# Design review: a minibinder against peptide deformylase

The site considered here, on peptide deformylase from Hyphomicrobiales, poses a mixed chemical problem. Much of it consists of loops rich in glycine and other small residues, with hydrophobic side chains and acidic groups close by. A binder has to cover the greasy parts without stranding polar atoms that would otherwise be satisfied by water.

Target sequence: MTIRRILKFPHPDLRARAEVVTVFDDGLQQLVADLLDTMRDAPGIGITAPHVGVLKRVVVIELADGQGVRSYINPAIEWASDVLVRNMEGSVSMPGMNDEVERPAAIRIRYQDVSGTAQTQEADGLLAVCLQHEIDQLDGIFWLYRLSRLKRDRLIKRFEKQQRIQIA

Starting binder, a helical design of 75 residues: KNLTKKELLKRLKKIAKDDYKEAEKLAIKLSKELGMKGIEKAAEIIMKKRGYEPYSMKFIELVWILSKLVEKEEQ

Predicted complex (target, then binder):
Amino acid sequence: MTIRRILKFPHPDLRARAEVVTVFDDGLQQLVADLLDTMRDAPGIGITAPHVGVLKRVVVIELADGQGVRSYINPAIEWASDVLVRNMEGSVSMPGMNDEVERPAAIRIRYQDVSGTAQTQEADGLLAVCLQHEIDQLDGIFWLYRLSRLKRDRLIKRFEKQQRIQIA
Amino acid sequence: KNLTKKELLKRLKKIAKDDYKEAEKLAIKLSKELGMKGIEKAAEIIMKKRGYEPYSMKFIELVWILSKLVEKEEQ
């Protein structure tokens, strides 16, 4: 079990585009295992390698839907529905902050598993929300930049206040 | 893809454990007066009772599950 340090907003790596994974080795498998352990400890339902300062296109998701841990290497959205939904979102990198984000209700993605094998998946519900959130993170789009400026400015001010209170 | 009430309760139990029935009852009760804010309040109460950090990422999944259960109740 290895818990990695989660980067906190406004760390610049949270706005950096992550690089494509080209080597599918034991190092990648160790990174995925570390991300899972780190996510569970936070706790979170989704995490990316950029959240721990590794700018690689790696996503881990775990929901209470009986499907276990999902790992996505180099995921990309191939299709997204015209139907939009609003769901509450947040990030392990901005703990305690949540707001509603509007996203396509359903998507299809392409990705690779940890061995490098090409996969596709259709997703809806909370899984679709999580995948879109984490793929944004791989593109350097931190979730709060999907909010209106007013909502975003309120959350940033609230988070900054929370961080000042925690200074010893 | 509409989840059944049975499946939603199964997911709720994974998060809320022995408090899952209380979580559902609170969400239904509070949503009648407060809408979505009532569901958020129900989730906060259960998170605190279980010793989870309020507004953690488990909070987001709990809110989602409870909102779907409230929708089923209204149908």
């Amino acid at each position: 079990m290895t818990i990695r340090r989660i980067l906190k907003f406004p760390h610049p790596d949270l706005r950096a585009r992550a690089e494509v994974v080209t080597v599918f080795d034991d190092g990648l498998q160790q990174l995925v295992a570390d991300l899972l352990d780190t996510m569970r400890d936070a706790p979170g339902i989704g995490i990316t390698a950029p959240h721990v300062g590794v700018l690689k296109r790696v996503v881990v998701i775990e929901l209470a839907d009986g499907q276990g841990v999902r790992s996505y290497i180099n995921p990309a959205i191939e299709w997204a529905s015209d139907v939009l939904v609003r769901n509450m979102e947040g990030s392990v990198s901005m703990p305690g902050m949540n707001d509603e984000v509007e996203r396509p209700a359903a998507i299809r993605i392409r990705y690779q598993d940890v061995s490098g094998t090409a996969q596709t998946q259709e997703a809806d519900g909370l899984l679709a929300v999580c995948l879109q959130h984490e793929i944004d993170q791989l593109d350097g789009i931190f979730w709060l930049y999907r909010l209106s400026r007013l909502k975003r400015d309120r959350l940033i001010k609230r988070f900054e206040k929370q961080q000042r209170i925690q200074i010893a | 893809k509409n989840l059944t009430k049975k499946e939603l309760l199964k997911r709720l139990k994974k998060i809320a454990k022995d408090d899952y029935k209380e979580a559902e009852k609170l969400a239904i009760k509070l949503s009648k007066e407060l809408g979505m804010k009532g569901i958020e309040k129900a989730a906060e109460i259960i998170m605190k009772k279980r010793g989870y950090e309020p507004y953690s990422m488990k909070f987001i999944e709990l809110v989602w599950i409870l909102s779907k259960l409230v929708e089923k109740e209204e149908q």

All structures and binding outcomes described here come from computation, not from experiment.

In the starting model, the binder's helix 4 lies against target I45, M88 and L126, and the loop leading into it touches target P43 and G96. Helix 1 meets target A64 and D65. Each round applies substitutions to the parent sequence, meaning the best design so far, and is judged against it.

## Helix 1 and the loop that follows

Round 1 is K14R. With this substitution, the predicted association of the binder with the target improves. Binder K14, in helix 1, only rests against target A64, whereas R14 keeps that contact and adds a hydrogen bond to the A64 backbone. Arginine's guanidinium group offers more hydrogen-bond donors than lysine's amine, which plausibly helps it engage an exposed loop. K14R is carried into the parent sequence.

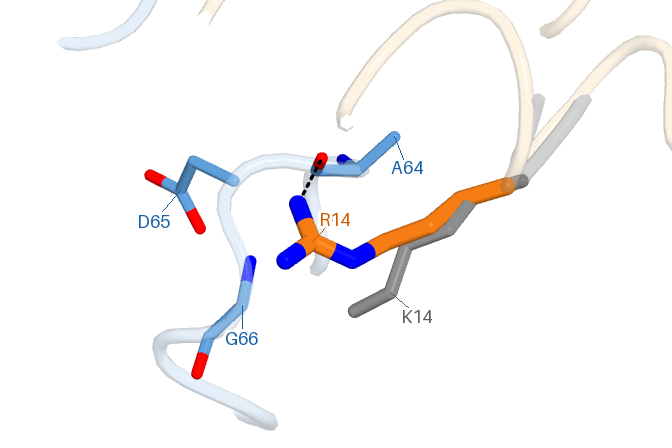
K14R beside target A64, D65 and G66, with the old side chain in gray, the new one in orange and the target's residues in blue. Each close-up shows one of several predicted models, with close polar atoms joined by dashes; only those that persist from model to model count as bonds in the text.

Round 2 is K17G. Once it is made, the binder is expected to grip the target about as tightly as the parent sequence does. Position 17 sits in the loop after helix 1 and has no lasting contact with the target as either lysine or glycine, so removing the side chain apparently costs the interface little. The parent keeps K17.

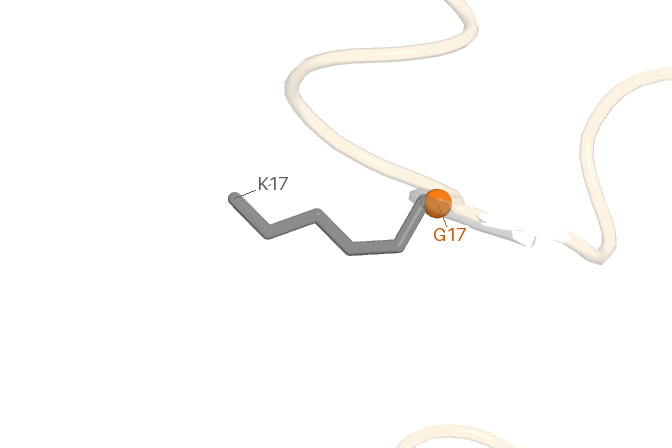
K17G, with no target residue near enough to be drawn.

## The start of helix 4 and its neighbours

Round 3 is R11Q+S56P+M57Q. Predicted affinity after these substitutions stands far above that of the parent sequence. In helix 1, binder Q11 lies against target A64 and D65, as R11 does. In the loop before helix 4, P56 takes over the contact of S56 with target P43.

The larger change is at position 57, in helix 4. Methionine lies against target G44, I45, G90 and S91, with a main-chain hydrogen bond to P43. Glutamine gives up that bond, packs against G44, I45, S91 and V92, and hydrogen-bonds to the backbone of I45, G46 and G90. An amide can both donate and accept, which suits a pocket lined with peptide groups.

Nearby, binder Y52 gains contact with target P43, binder P54 reaches target Q162, and binder Y55 forms a main-chain hydrogen bond with target G96. Proline may steady this loop, but the round cannot divide the credit among its substitutions. All three enter the parent sequence.

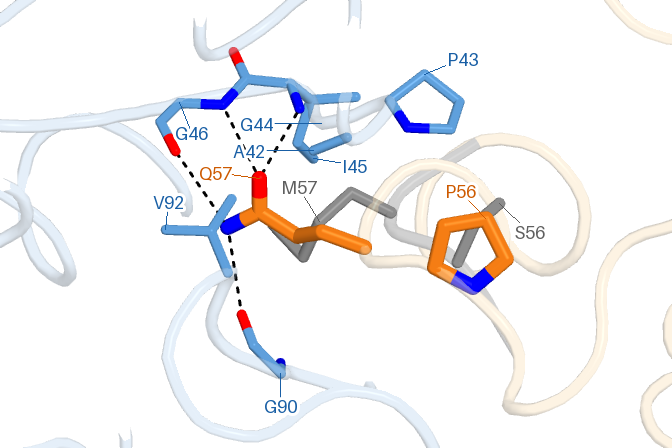
M57Q and S56P beside target A42, P43, G44, I45, G46, G90 and V92.

## Helix 4 and its flanking contacts

Round 4 is E61T. Once it is made, the modelled interaction with the target is severely undermined. Binder E61, in helix 4, lies along target I45, L63, A64 and L126 and hydrogen-bonds to the A64 backbone. The threonine variant yields no reliable bound structure. A short, branched side chain probably cannot both span that hydrophobic surface and reach the backbone, and it is also less favorable in a helix. E61 stays.

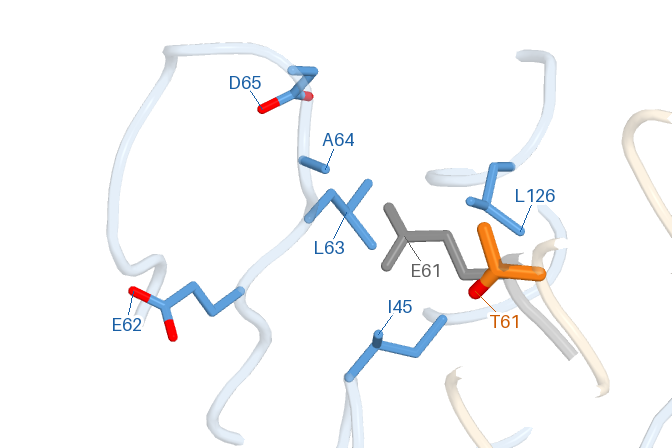
E61T among target I45, E62, L63, A64, D65 and L126.

Round 5 is E7Y+F59W+E61F. Together, these push predicted binding sharply downward. In the parent, binder E7 in helix 1 only grazes target D65, and F59 in helix 4 only grazes target N98. The variant cannot be placed on the target with confidence, so its contacts are unknown. Phenylalanine at 61 is the likeliest cause, since its ring cannot reproduce glutamate's hydrogen bond, though the other substitutions may contribute. None is kept.

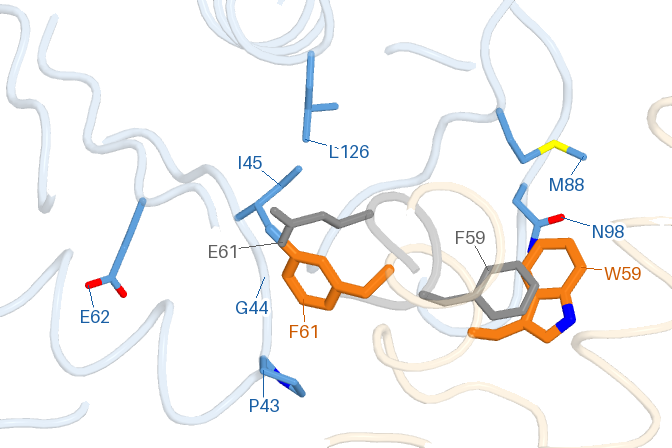
E61F and F59W near target P43, G44, I45, E62, M88, N98 and L126.

Round 6 is E7V+E40Y+K58R. With these substitutions, the computed association deteriorates greatly. Binder V7 has no lasting target contact. Y40, in helix 3, keeps the contact of E40 with target M88 and adds a hydrogen bond to target E100. In helix 4, K58 packs against target P43 and shares a main-chain hydrogen bond with it, whereas R58 merely brushes it.

The contacts that binder Y52, P54 and Y55 gain in round 3 also disappear. This suggests that the loop shifts and that a new bond at the edge cannot compensate, although no single substitution can be blamed. The parent is unchanged.

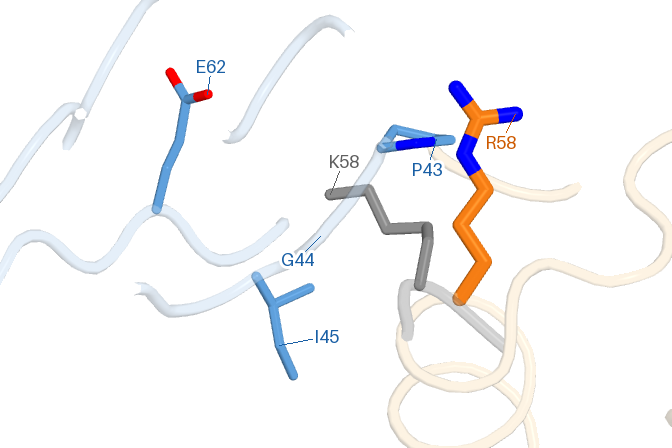
K58R beside target P43, G44, I45 and E62.

Round 7 is V63I. The resulting binder is predicted to hold the target about as tightly as the parent sequence does. Binder V63, in helix 4, makes only glancing contact with target M88. The longer isoleucine packs against it, and binder I60 picks up contact with target N98. These additions bring no clear benefit, for reasons the contacts do not reveal, and V63 remains.

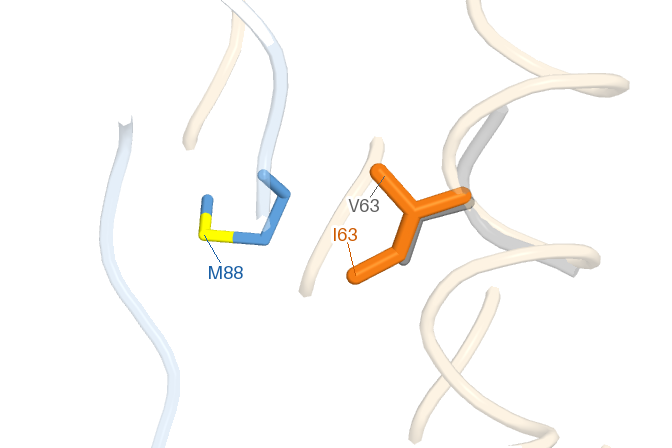
V63I next to target M88.

Round 8 is K1Q+I60T+E61H. Expected affinity after this combination falls far below that of the parent sequence. In the parent, binder K1 at the amino terminus hydrogen-bonds through its backbone to target D124, and I60 in helix 4 covers target I45, M88, E89 and G90. No dependable complex emerges for the variant. Threonine brings a hydroxyl to a largely nonpolar contact, and histidine replaces the flexible carboxylate at 61 with a ring. Either could be costly, but their effects are not separated, and all three substitutions are dropped.

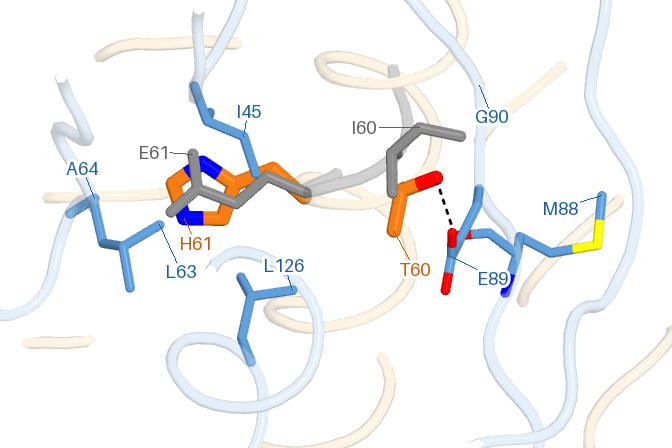
E61H and I60T among target I45, L63, A64, M88, E89, G90 and L126.

## The pocket around target G46 and the adjoining loops

Round 9 is Q57E. Once it is made, the predicted interaction is badly weakened, and no credible binding arrangement is found. Glutamate has nearly the shape of binder Q57, but its charged side chain cannot donate hydrogen bonds. It probably fails to satisfy the backbone groups of target I45, G46 and G90, and it would bury a negative charge near target E134. Shape alone appears insufficient here, and Q57 stays.

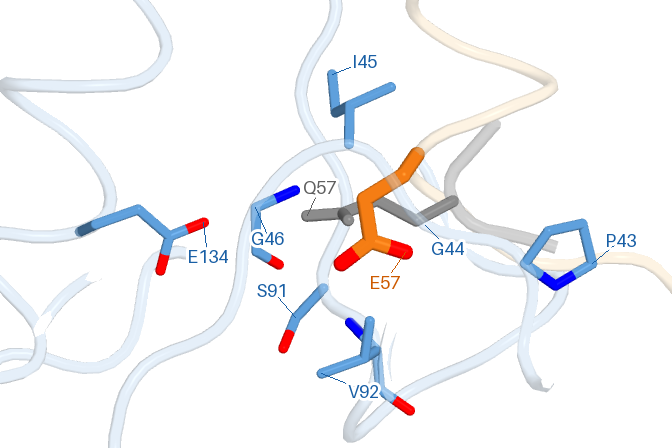
Q57E, with the variant overlaid on the parent's pose, among target P43, G44, I45, G46, S91, V92 and E134.

Round 10 is Q11E+Y55G+V63P. Basically, these drive computed binding steeply downward, leaving no trustworthy model of the complex. Glutamate at binder position 11 would put a negative charge beside target D65. Glycine at 55 could loosen the loop whose backbone bonds to target G96. Proline at 63, near target M88, removes a backbone hydrogen-bond donor within helix 4 and may distort it. Any of these could explain the result, and none is carried forward.

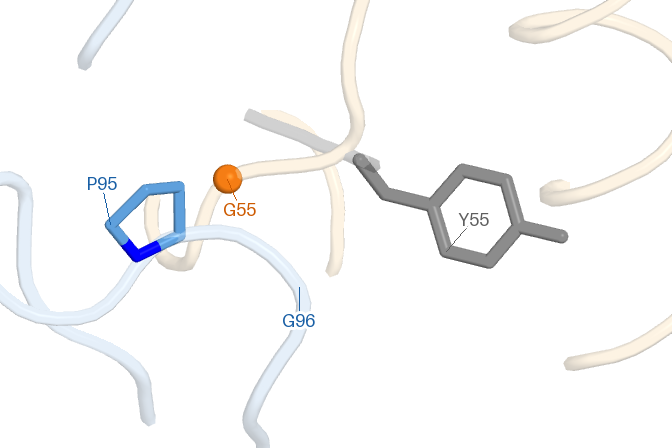
Y55G, with the variant overlaid on the parent's pose, beside target P95 and G96.

Round 11 is E7D. With this substitution, the modelled association seems to hold. The shorter aspartate loses the faint contact of binder E7 with target D65, suggesting that this contact contributes little. The parent retains E7.

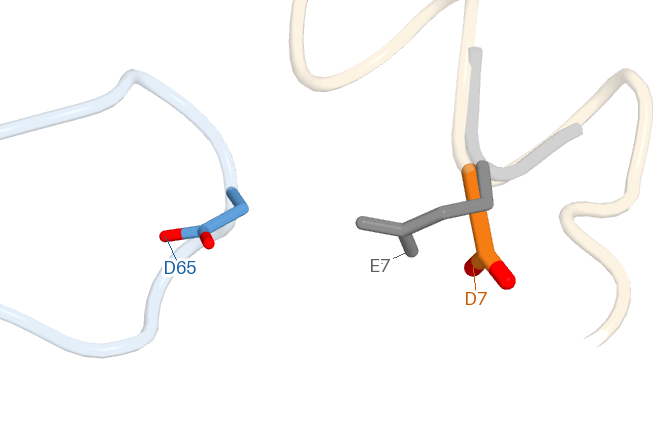
E7D near target D65.

## The face of helix 4 and the loop leading into it

Round 12 is I60V. Once it is made, the binder's expected grip on the target is about the same as that of the parent sequence. Valine at binder position 60 still packs against target I45, M88 and E89, losing only G90. It remains branched and hydrophobic, which apparently suffices for this patch. With no clear gain, I60 stays.

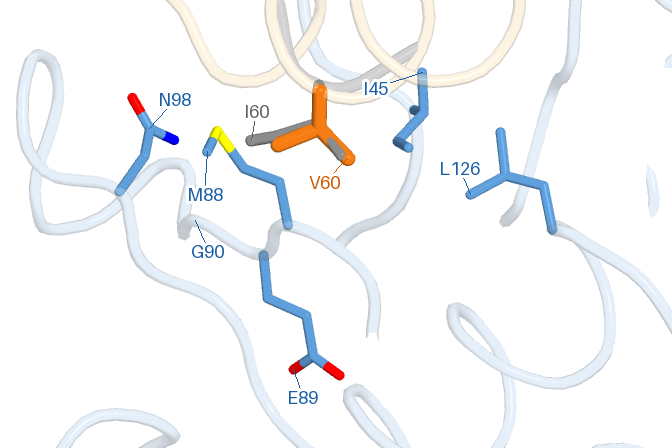
I60V among target I45, M88, E89, G90, N98 and L126.

Round 13 is E61D. Predicted affinity after this substitution stands far below that of the parent sequence, and the variant has no convincing bound structure. Aspartate preserves the charge of binder E61 but is one methylene shorter. The likely requirement is therefore reach: enough chain to cross target I45, L63 and L126 and bring the carboxylate to the A64 backbone. E61 is retained.

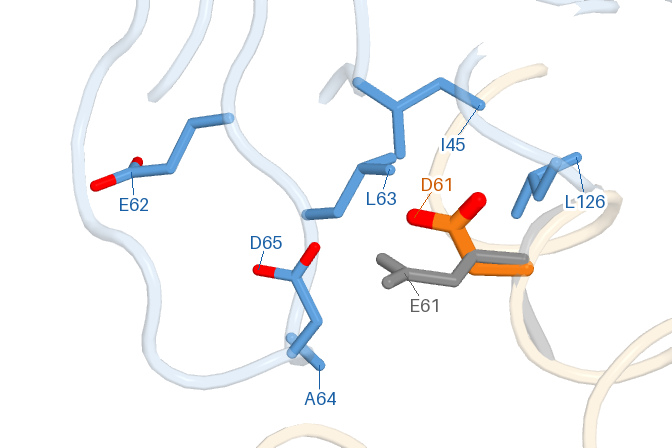
E61D, with the variant overlaid on the parent's pose, among target I45, E62, L63, A64, D65 and L126.

Round 14 is E7K+K58I+E61F. Once these are made, the computed interaction is heavily compromised, and the binder's placement becomes uncertain. Lysine at binder position 7 could in principle complement target D65, while isoleucine at 58 puts a branched side chain where lysine rests on target P43. As with every other replacement tried at 61, the loss of glutamate's long, polar-tipped side chain could account for the outcome, so little can be concluded about the other two. The parent is unchanged.

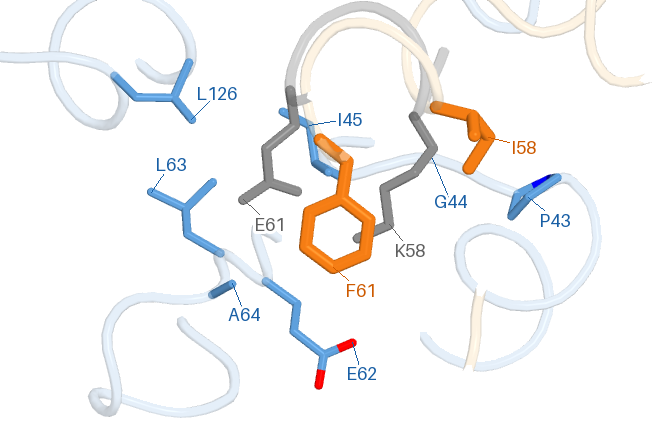
E61F and K58I near target P43, G44, I45, E62, L63, A64 and L126.

Round 15 is P56G. It pushes predicted binding downward. Binder P56 rests on target P43, whereas glycine makes no lasting contact. Binder Y52, P54 and Y55 also lose their contacts with target P43, Q162 and G96, respectively, although binder I60 gains one with target N98. Exchanging the most constrained residue for the most flexible supports the inference that proline organizes this loop. P56 stays.

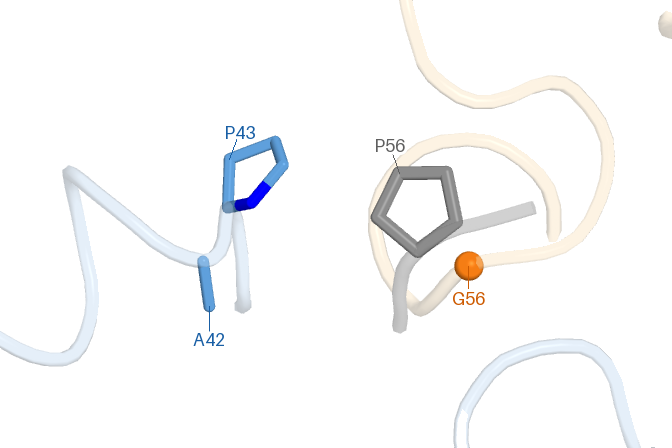
P56G beside target A42 and P43.

## The interface as a whole

The best design is the parent sequence established in round 3, carrying R11Q+K14R+S56P+M57Q. It is predicted to bind far better than the starting design, and its interface is modelled with confidence.

Its sequence: KNLTKKELLKQLKRIAKDDYKEAEKLAIKLSKELGMKGIEKAAEIIMKKRGYEPYPQKFIELVWILSKLVEKEEQ

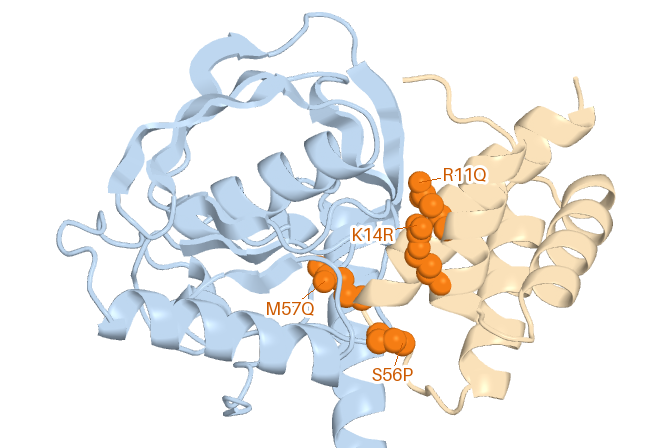
The whole final complex, with the target in pale blue, the binder in pale orange and the side chains that differ from the start as orange spheres.

The predictions favor a binder that places well-matched polar groups against this target's exposed backbone. Binder position 57 calls for a neutral amide that can bond to target I45, G46 and G90. Position 61 calls for the full length of glutamate, crossing hydrophobic residues to reach target A64, and arginine at 14 engages the same target residue from helix 1.

Around these, the models favor proline at binder position 56 and a loop that stays seated against target P43, G96 and Q162. Position 60 accepts isoleucine or valine over target I45 and M88. Binder W64 covers target G125 and L126, though its importance is untested. K17G, E7D and V63I each make little predicted difference.

The changes to avoid, according to the predictions, are a negative charge at 57, a shorter side chain at 61 and glycine at 56. Rings at 61, proline within helix 4 and replacements of K58 also look risky, though that evidence comes only from combined substitutions.